Researcher: The target is a type II toxin-antitoxin system HicA family toxin.

Target sequence: MTRLPFLSGKEIIKALEQIGYRKARQRGSHIRLQCPSRKSVTVPDYKMVGRGLLRKILRDAELTPDEFTKLL

Starting nanobody: QVQLVESGGGMVQPGGSLRLSCAASGFTVSSVIMSWVRRAPGKGPEWVSTIFRSKGPTNYADSVKGRFTISRDNAKNTLYLQMNSLKPEDTALYYCAALDSKLSKRHWGQGTQVTVSS

In silico complex, binder last:
Amino acid sequence: MTRLPFLSGKEIIKALEQIGYRKARQRGSHIRLQCPSRKSVTVPDYKMVGRGLLRKILRDAELTPDEFTKLL
Amino acid sequence: QVQLVESGGGMVQPGGSLRLSCAASGFTVSSVIMSWVRRAPGKGPEWVSTIFRSKGPTNYADSVKGRFTISRDNAKNTLYLQMNSLKPEDTALYYCAALDSKLSKRHWGQGTQVTVSS
Repeated sequence: MTRLPFLSGKEIIKALEQIGYRKARQRGSHIRLQCPSRKSVTVPDYKMVGRGLLRKILRDAELTPDEFTKLL
Repeated sequence: QVQLVESGGGMVQPGGSLRLSCAASGFTVSSVIMSWVRRAPGKGPEWVSTIFRSKGPTNYADSVKGRFTISRDNAKNTLYLQMNSLKPEDTALYYCAALDSKLSKRHWGQGTQVTVSS
């Protein structure tokens, strides 16, 4: 199985922006990203985001780990 | 082995139309996420549109929504961007990009120039 790296919230957001996700709002450390015709996702602005949460974010964005790693 | 070749750019007056093509080799266009990105003079890359894999939905930057349409022709293995109601602000070098699950990097060909000017 593809192993996801440990990433910051900022790195995750930068990757998702490359396919059309855009910051919509921020509440504290949590940044909501929107992409038309797709589920919104929330990314915490932490220095390290756990792999479990990253996997959930990718499921909601309908990205495979392999596709996501191409955006890094 | 992966190659993307953009074409179809040119000069057009405001209000005109162009269709850009992105011929792909080394992968099947319907199996990957594909995007159009443009770079205007003196500016960094700006995302334009994405089409998601298979029967995937399309999305567009607000600046082009309602005027541009992304599509693909699986028989020709080609991605398209139909650009209508063109404005001077659309002047840019347009690139296609693909996310391939086989670990190839995101490709930026040489692009195709679109110039909208009276």

Modeller: All structures and binding effects here are computed, not measured.

Researcher: Numbering each chain sequentially, does F52W+P57S in the binder's CDR2 weaken binding?

Modeller: No, predicted binding is stronger, and this becomes the parent. F52 rests against target C35 and R38, while the larger W52 keeps R38 and reaches the target's hydrophobic I19 and L63. S57 trades proline's contact with target S37 for a hydrogen bond to R38, and binder N59 picks up target C35. Either change could supply the gain.

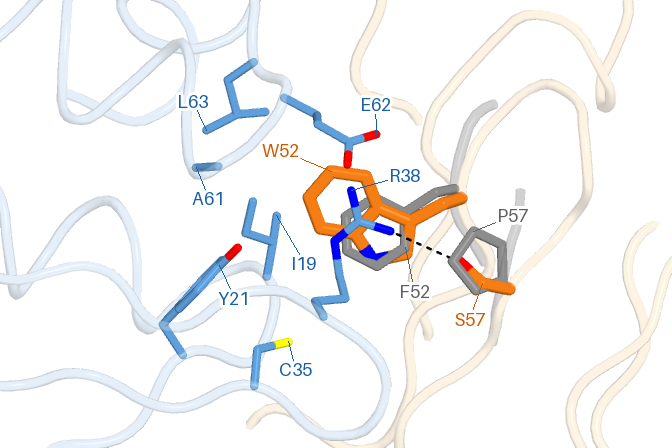
F52W+P57S near target I19, C35, R38 and L63, with old side chains gray, new ones orange and target residues blue. Dashes in these pictures mark polar contacts in a single prediction; the text follows the consensus of the predictions, so the two can differ.

Researcher: Does W52Y+S57P retain, exceed or fall short of the parent's binding?

Modeller: It is predicted to fall far short, with no reliable placement on the target. Tyrosine probably covers less of the hydrophobic patch, and proline lacks the hydroxyl to bond with target R38.

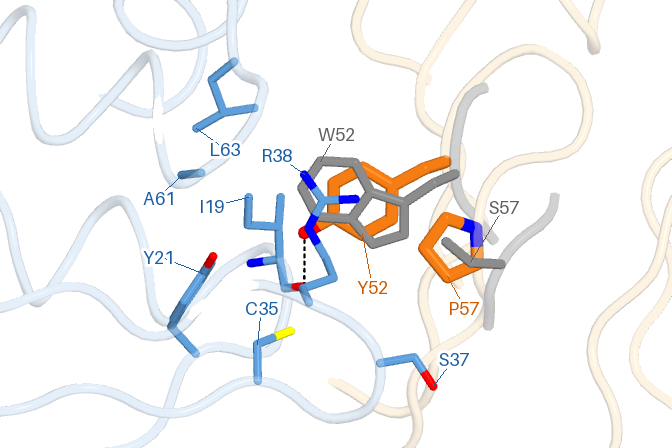
W52Y+S57P beside target I19, R38 and L63.

Researcher: How is affinity expected to shift with T50E+R53H?

Modeller: Sharply down, with no dependable pose. In the parent, T50 hydrogen-bonds to the target's I19 backbone, while R53 bonds to its E62 backbone and forms a salt bridge with its E67. Histidine, shorter and mostly neutral, seems unlikely to replace that arginine.

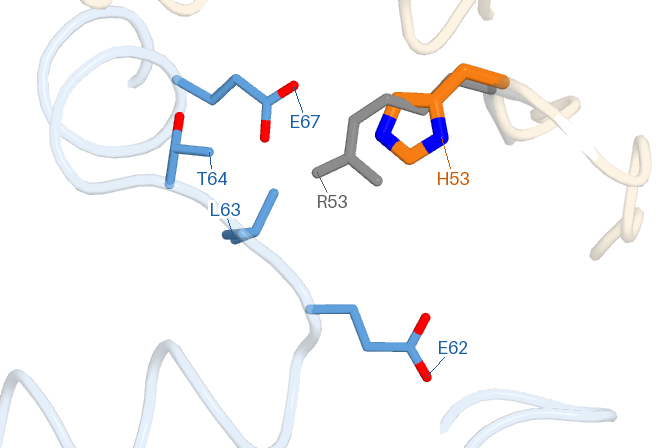
R53H laid onto the parent's pose, near target E62 and E67.

Researcher: Would T50R+K105H make a weaker binder?

Modeller: Yes, far weaker in the prediction, and its position is uncertain. Binder K105 in CDR3 only grazes target K70, so the likelier problem is a long, charged arginine replacing the compact T50.

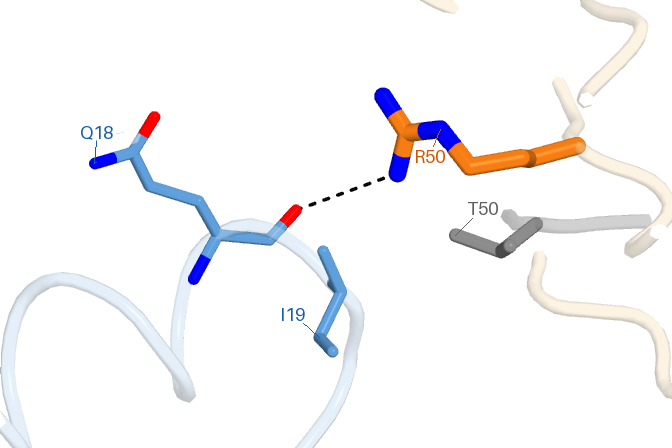
T50R beside target Q18 and I19.

Researcher: Does T58I+S104Y match, beat or trail the parent?

Modeller: It trails in modelled binding. Binder T58 skims target P36 and S37, and isoleucine skims only P36. Binder position 104 brushes target K70 with either side chain. Such marginal contacts don't explain the loss.

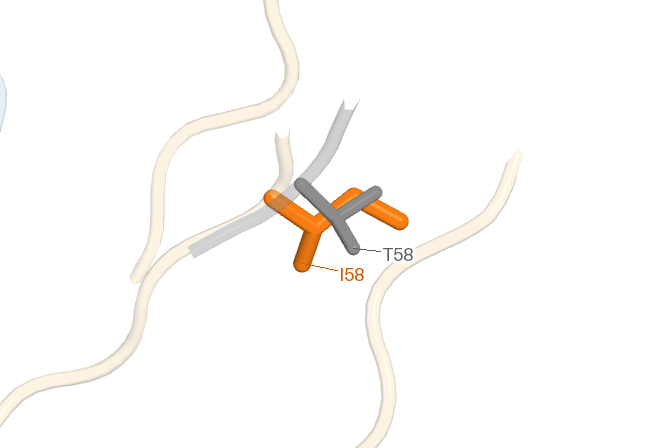
A close-up of T58I.

Researcher: What should R53T+L99I do to affinity?

Modeller: A large decrease is predicted, without a trustworthy pose. Threonine cannot form the salt bridge with target E67. Binder L99 in CDR3 lies against the target's helical E67, K70 and L71, where isoleucine's earlier branching may fit poorly.

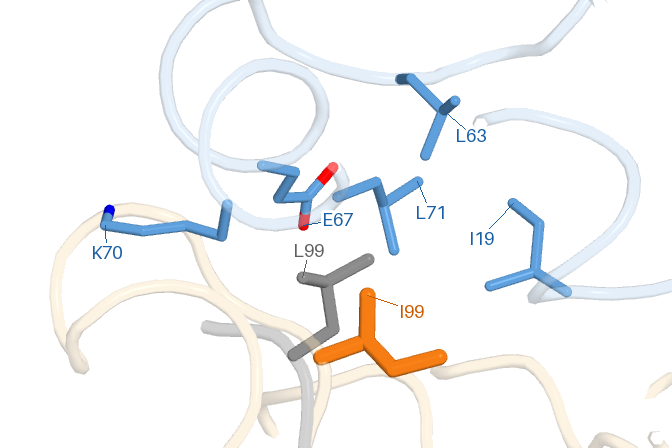
L99I laid onto the parent's pose, near target E67, K70 and L71.

Researcher: Is binding weaker with S35H+T50D?

Modeller: Yes, much weaker as computed, with no clear binding mode. Binder S35 in CDR1 lightly touches target I19. Histidine may crowd that spot, while aspartate would bring a charge beside the same hydrophobic residue.

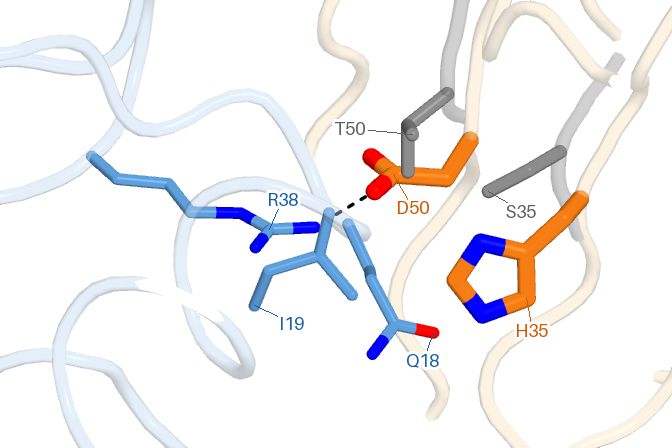
S35H+T50D near target Q18, I19 and R38.

Researcher: Where does S57P+R106L stand against the parent?

Modeller: Below it in predicted binding. Proline loses the hydrogen bond to target R38, and binder N59 leaves target C35. In CDR3, R106 bonds to target Q18 and leans on L71, whereas leucine makes a backbone-to-backbone bond with target K70. That apparently doesn't cover the losses.

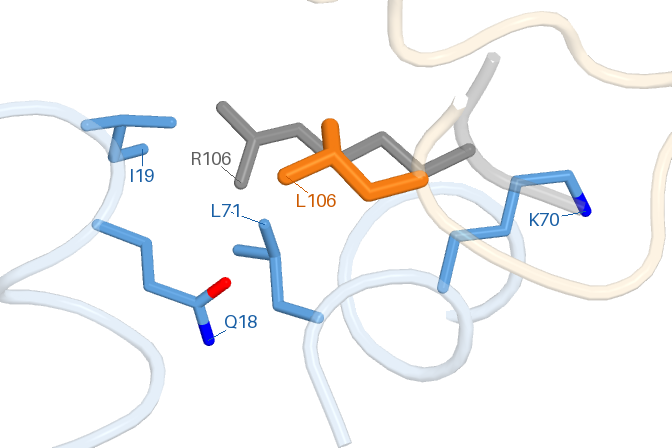
R106L near target Q18, K70 and L71.

Researcher: What is the expected effect of S31D+D100S on affinity?

Modeller: A large increase, and this step gives the new parent. Binder position 31 in CDR1 has no lasting target contact either way. In CDR3, D100 only grazes target K70, while S100 makes a backbone hydrogen bond to it. Aspartate makes that bond in the starting design too, so serine may simply help the loop settle there. Neither change can be credited alone.

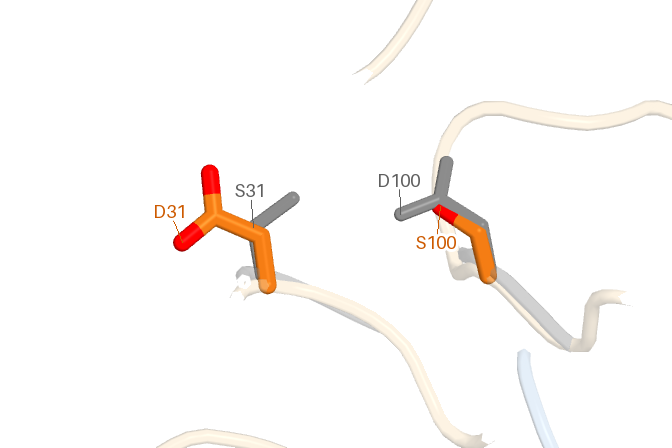
A close-up of S31D+D100S.

Researcher: Does S35T+T50I weaken this parent?

Modeller: Yes, greatly, by prediction. I50 still meets target I19 but cannot make threonine's hydrogen bond, and T35 loses serine's faint contact with target Q18 and I19. Binder W52 also parts from target Y21, and binder N59 from target C35, suggesting that CDR2 shifts.

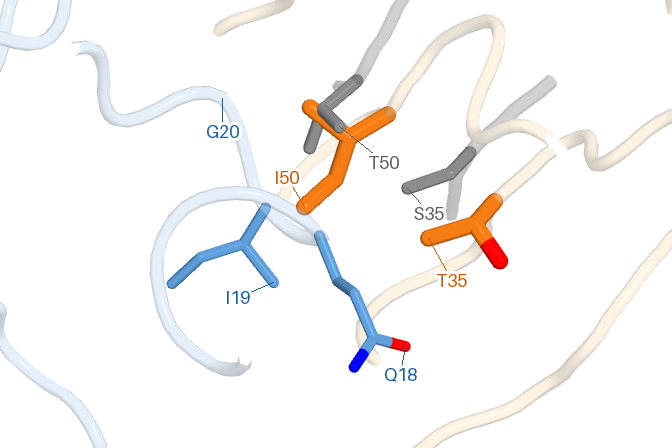
S35T+T50I beside target Q18, I19 and G20.

Researcher: Does S57T+R106L keep, surpass or fall below the parent's binding?

Modeller: It is computed to fall far below. Threonine keeps a hydroxyl yet loses the bond to target R38. Leucine contacts target L71 and bonds to K70's backbone, but gives up Q18. Binder D62 gains a salt bridge with target R22, while binder W47, W52 and N59 lose target R22, Y21 and C35, respectively.

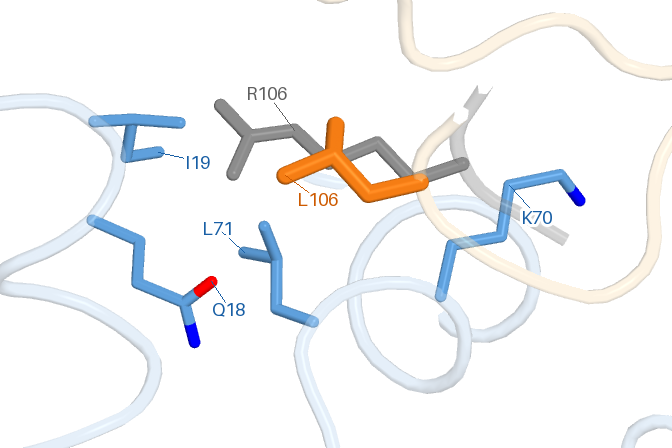
R106L with target Q18, I19, K70 and L71.

Researcher: What affinity shift is expected from T58M+R106T?

Modeller: A steep drop, with no convincing pose. Binder T58 is peripheral, whereas R106 bonds to both the side chain and backbone of target Q18. Threonine is probably too short to do that.

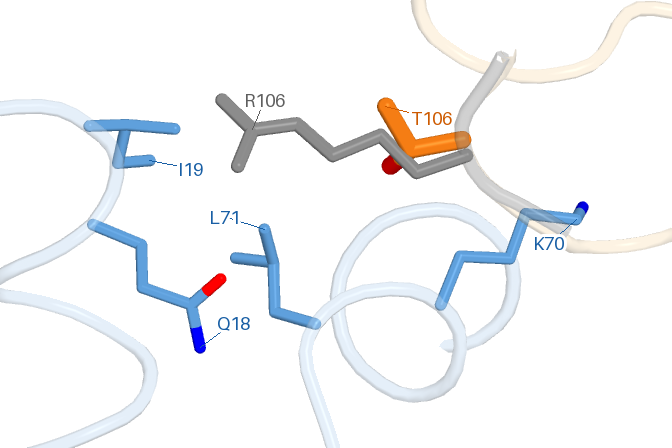
R106T laid onto the parent's pose, near target Q18 and L71.

Researcher: Is T50L+W52T a weaker binder?

Modeller: Yes, far weaker as modelled, and it cannot be placed reliably. Leucine has no hydroxyl for the target's I19 backbone, and threonine is unlikely to span target I19, Y21, R38 and L63 as tryptophan does.

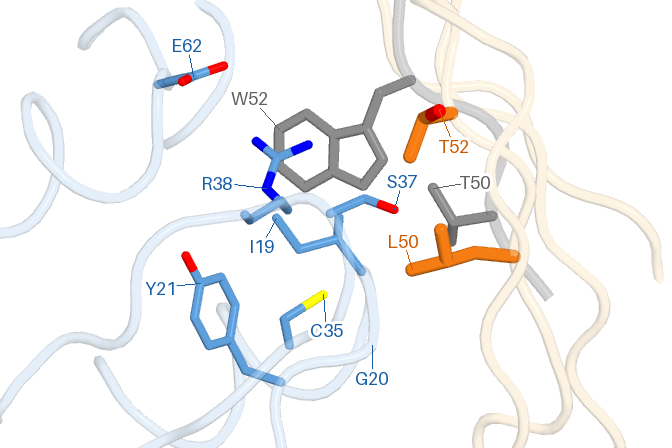
T50L+W52T near target I19, Y21 and R38.

Researcher: Does W52L+S100I equal, exceed or fall short of the parent?

Modeller: Predicted binding falls far short, leaving the pose unresolved. Leucine is hydrophobic but lacks tryptophan's broad ring, and a branched isoleucine might disturb the backbone bond that binder S100 makes to target K70.

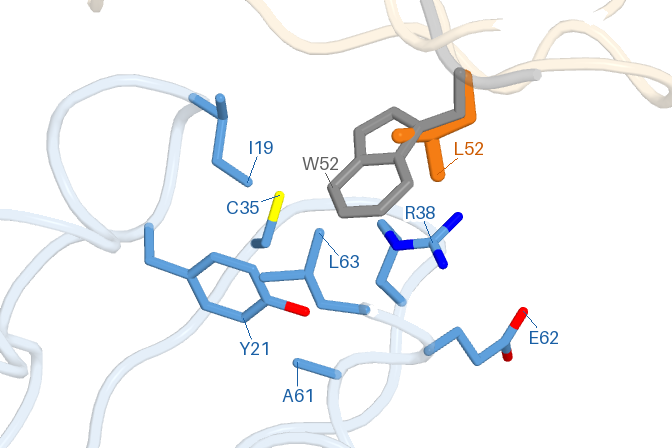
W52L laid onto the parent's pose, near target I19, Y21, R38 and L63.

Researcher: Which way should affinity move with S101K+S104I?

Modeller: Far down, in the prediction. Binder S101 sits against target D66 and makes a backbone bond to K70, but lysine only brushes them, forming no salt bridge with the aspartate. Binder position 104 stays marginal, and L99 loses target K70, so CDR3 may be displaced.

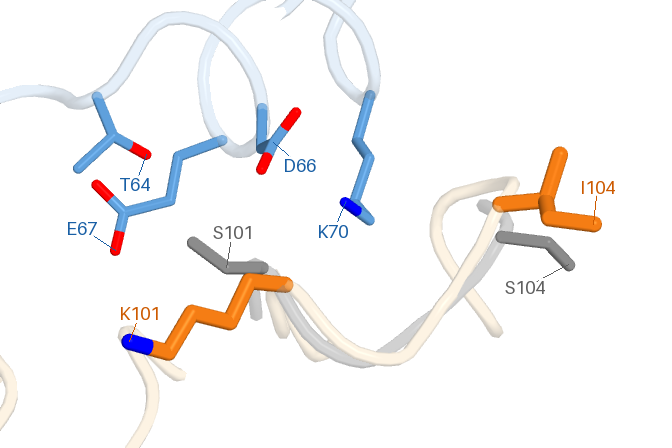
S101K+S104I near target D66, E67 and K70.

Researcher: Would N59M+S101Y weaken binding?

Modeller: Yes, a large loss is predicted, with no settled pose. Binder N59 nestles against the target's C35 and P36 loop, and binder S101 against its helix. Either larger replacement might not fit.

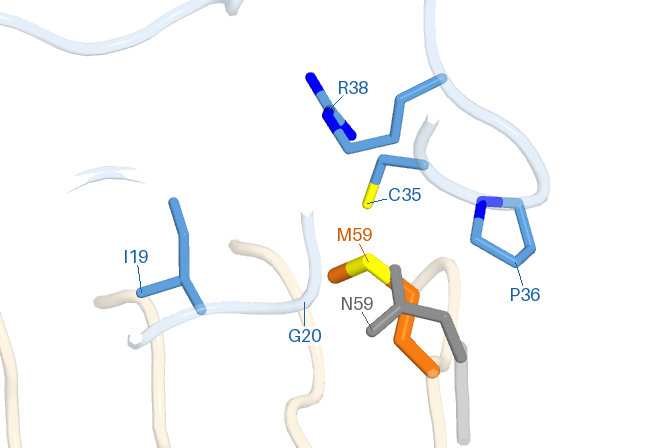
N59M beside target C35, P36 and R38.

Researcher: Does T50L+L99Q match, outdo or trail the parent?

Modeller: It trails far behind in computed binding, without a credible pose. Leucine removes the hydroxyl at binder position 50, and glutamine puts a polar amide where binder L99 meets target L71, probably impairing hydrophobic packing.

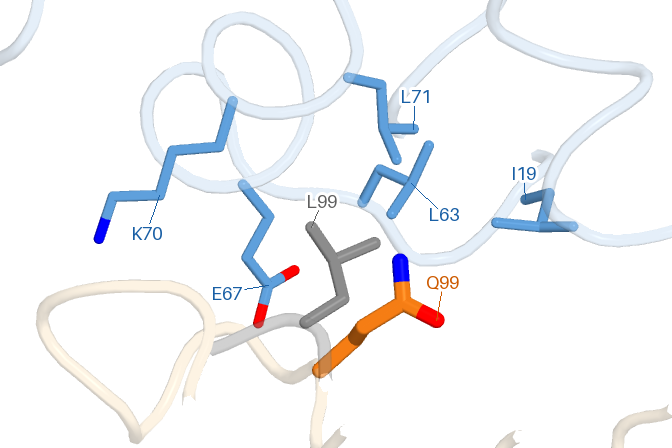
L99Q near target E67, K70 and L71.

Researcher: Which design comes out best overall?

Modeller: The one carrying S31D+F52W+P57S+D100S. It is predicted to bind far better than the start, with moderate confidence in its interface.

Its sequence: QVQLVESGGGMVQPGGSLRLSCAASGFTVSDVIMSWVRRAPGKGPEWVSTIWRSKGSTNYADSVKGRFTISRDNAKNTLYLQMNSLKPEDTALYYCAALSSKLSKRHWGQGTQVTVSS

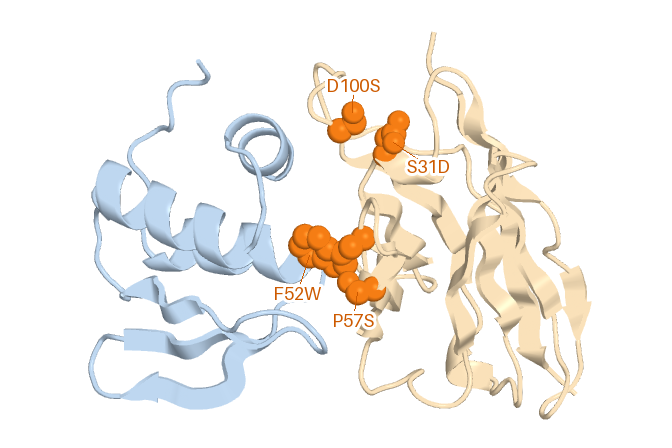
The final complex, with the target pale blue, the binder pale orange and side chains that differ from the start as orange spheres.

Researcher: What does this target want from a binder?

Modeller: Every step pairs changes, so individual preferences are inferred. In CDR2, the predictions favor a small hydrogen-bonding T50 at the target's I19 backbone, a broad aromatic W52 across its I19, Y21, R38 and L63, and a long, positive R53 at its E62 and E67. Compact, polar S57 and N59 suit the target loop from C35 to R38, while framework W47, never varied, covers target Q18 to G20 and R22.

In CDR3, they favor hydrophobic L99 against the target helix, small serines at 100 and 101 that join L103 in backbone bonding to target K70, and R106 reaching target Q18. They argue against charged or purely hydrophobic residues at binder position 50, smaller ones at 52, shorter ones at 53 or 106, proline at 57, and bulk at 100 or 101.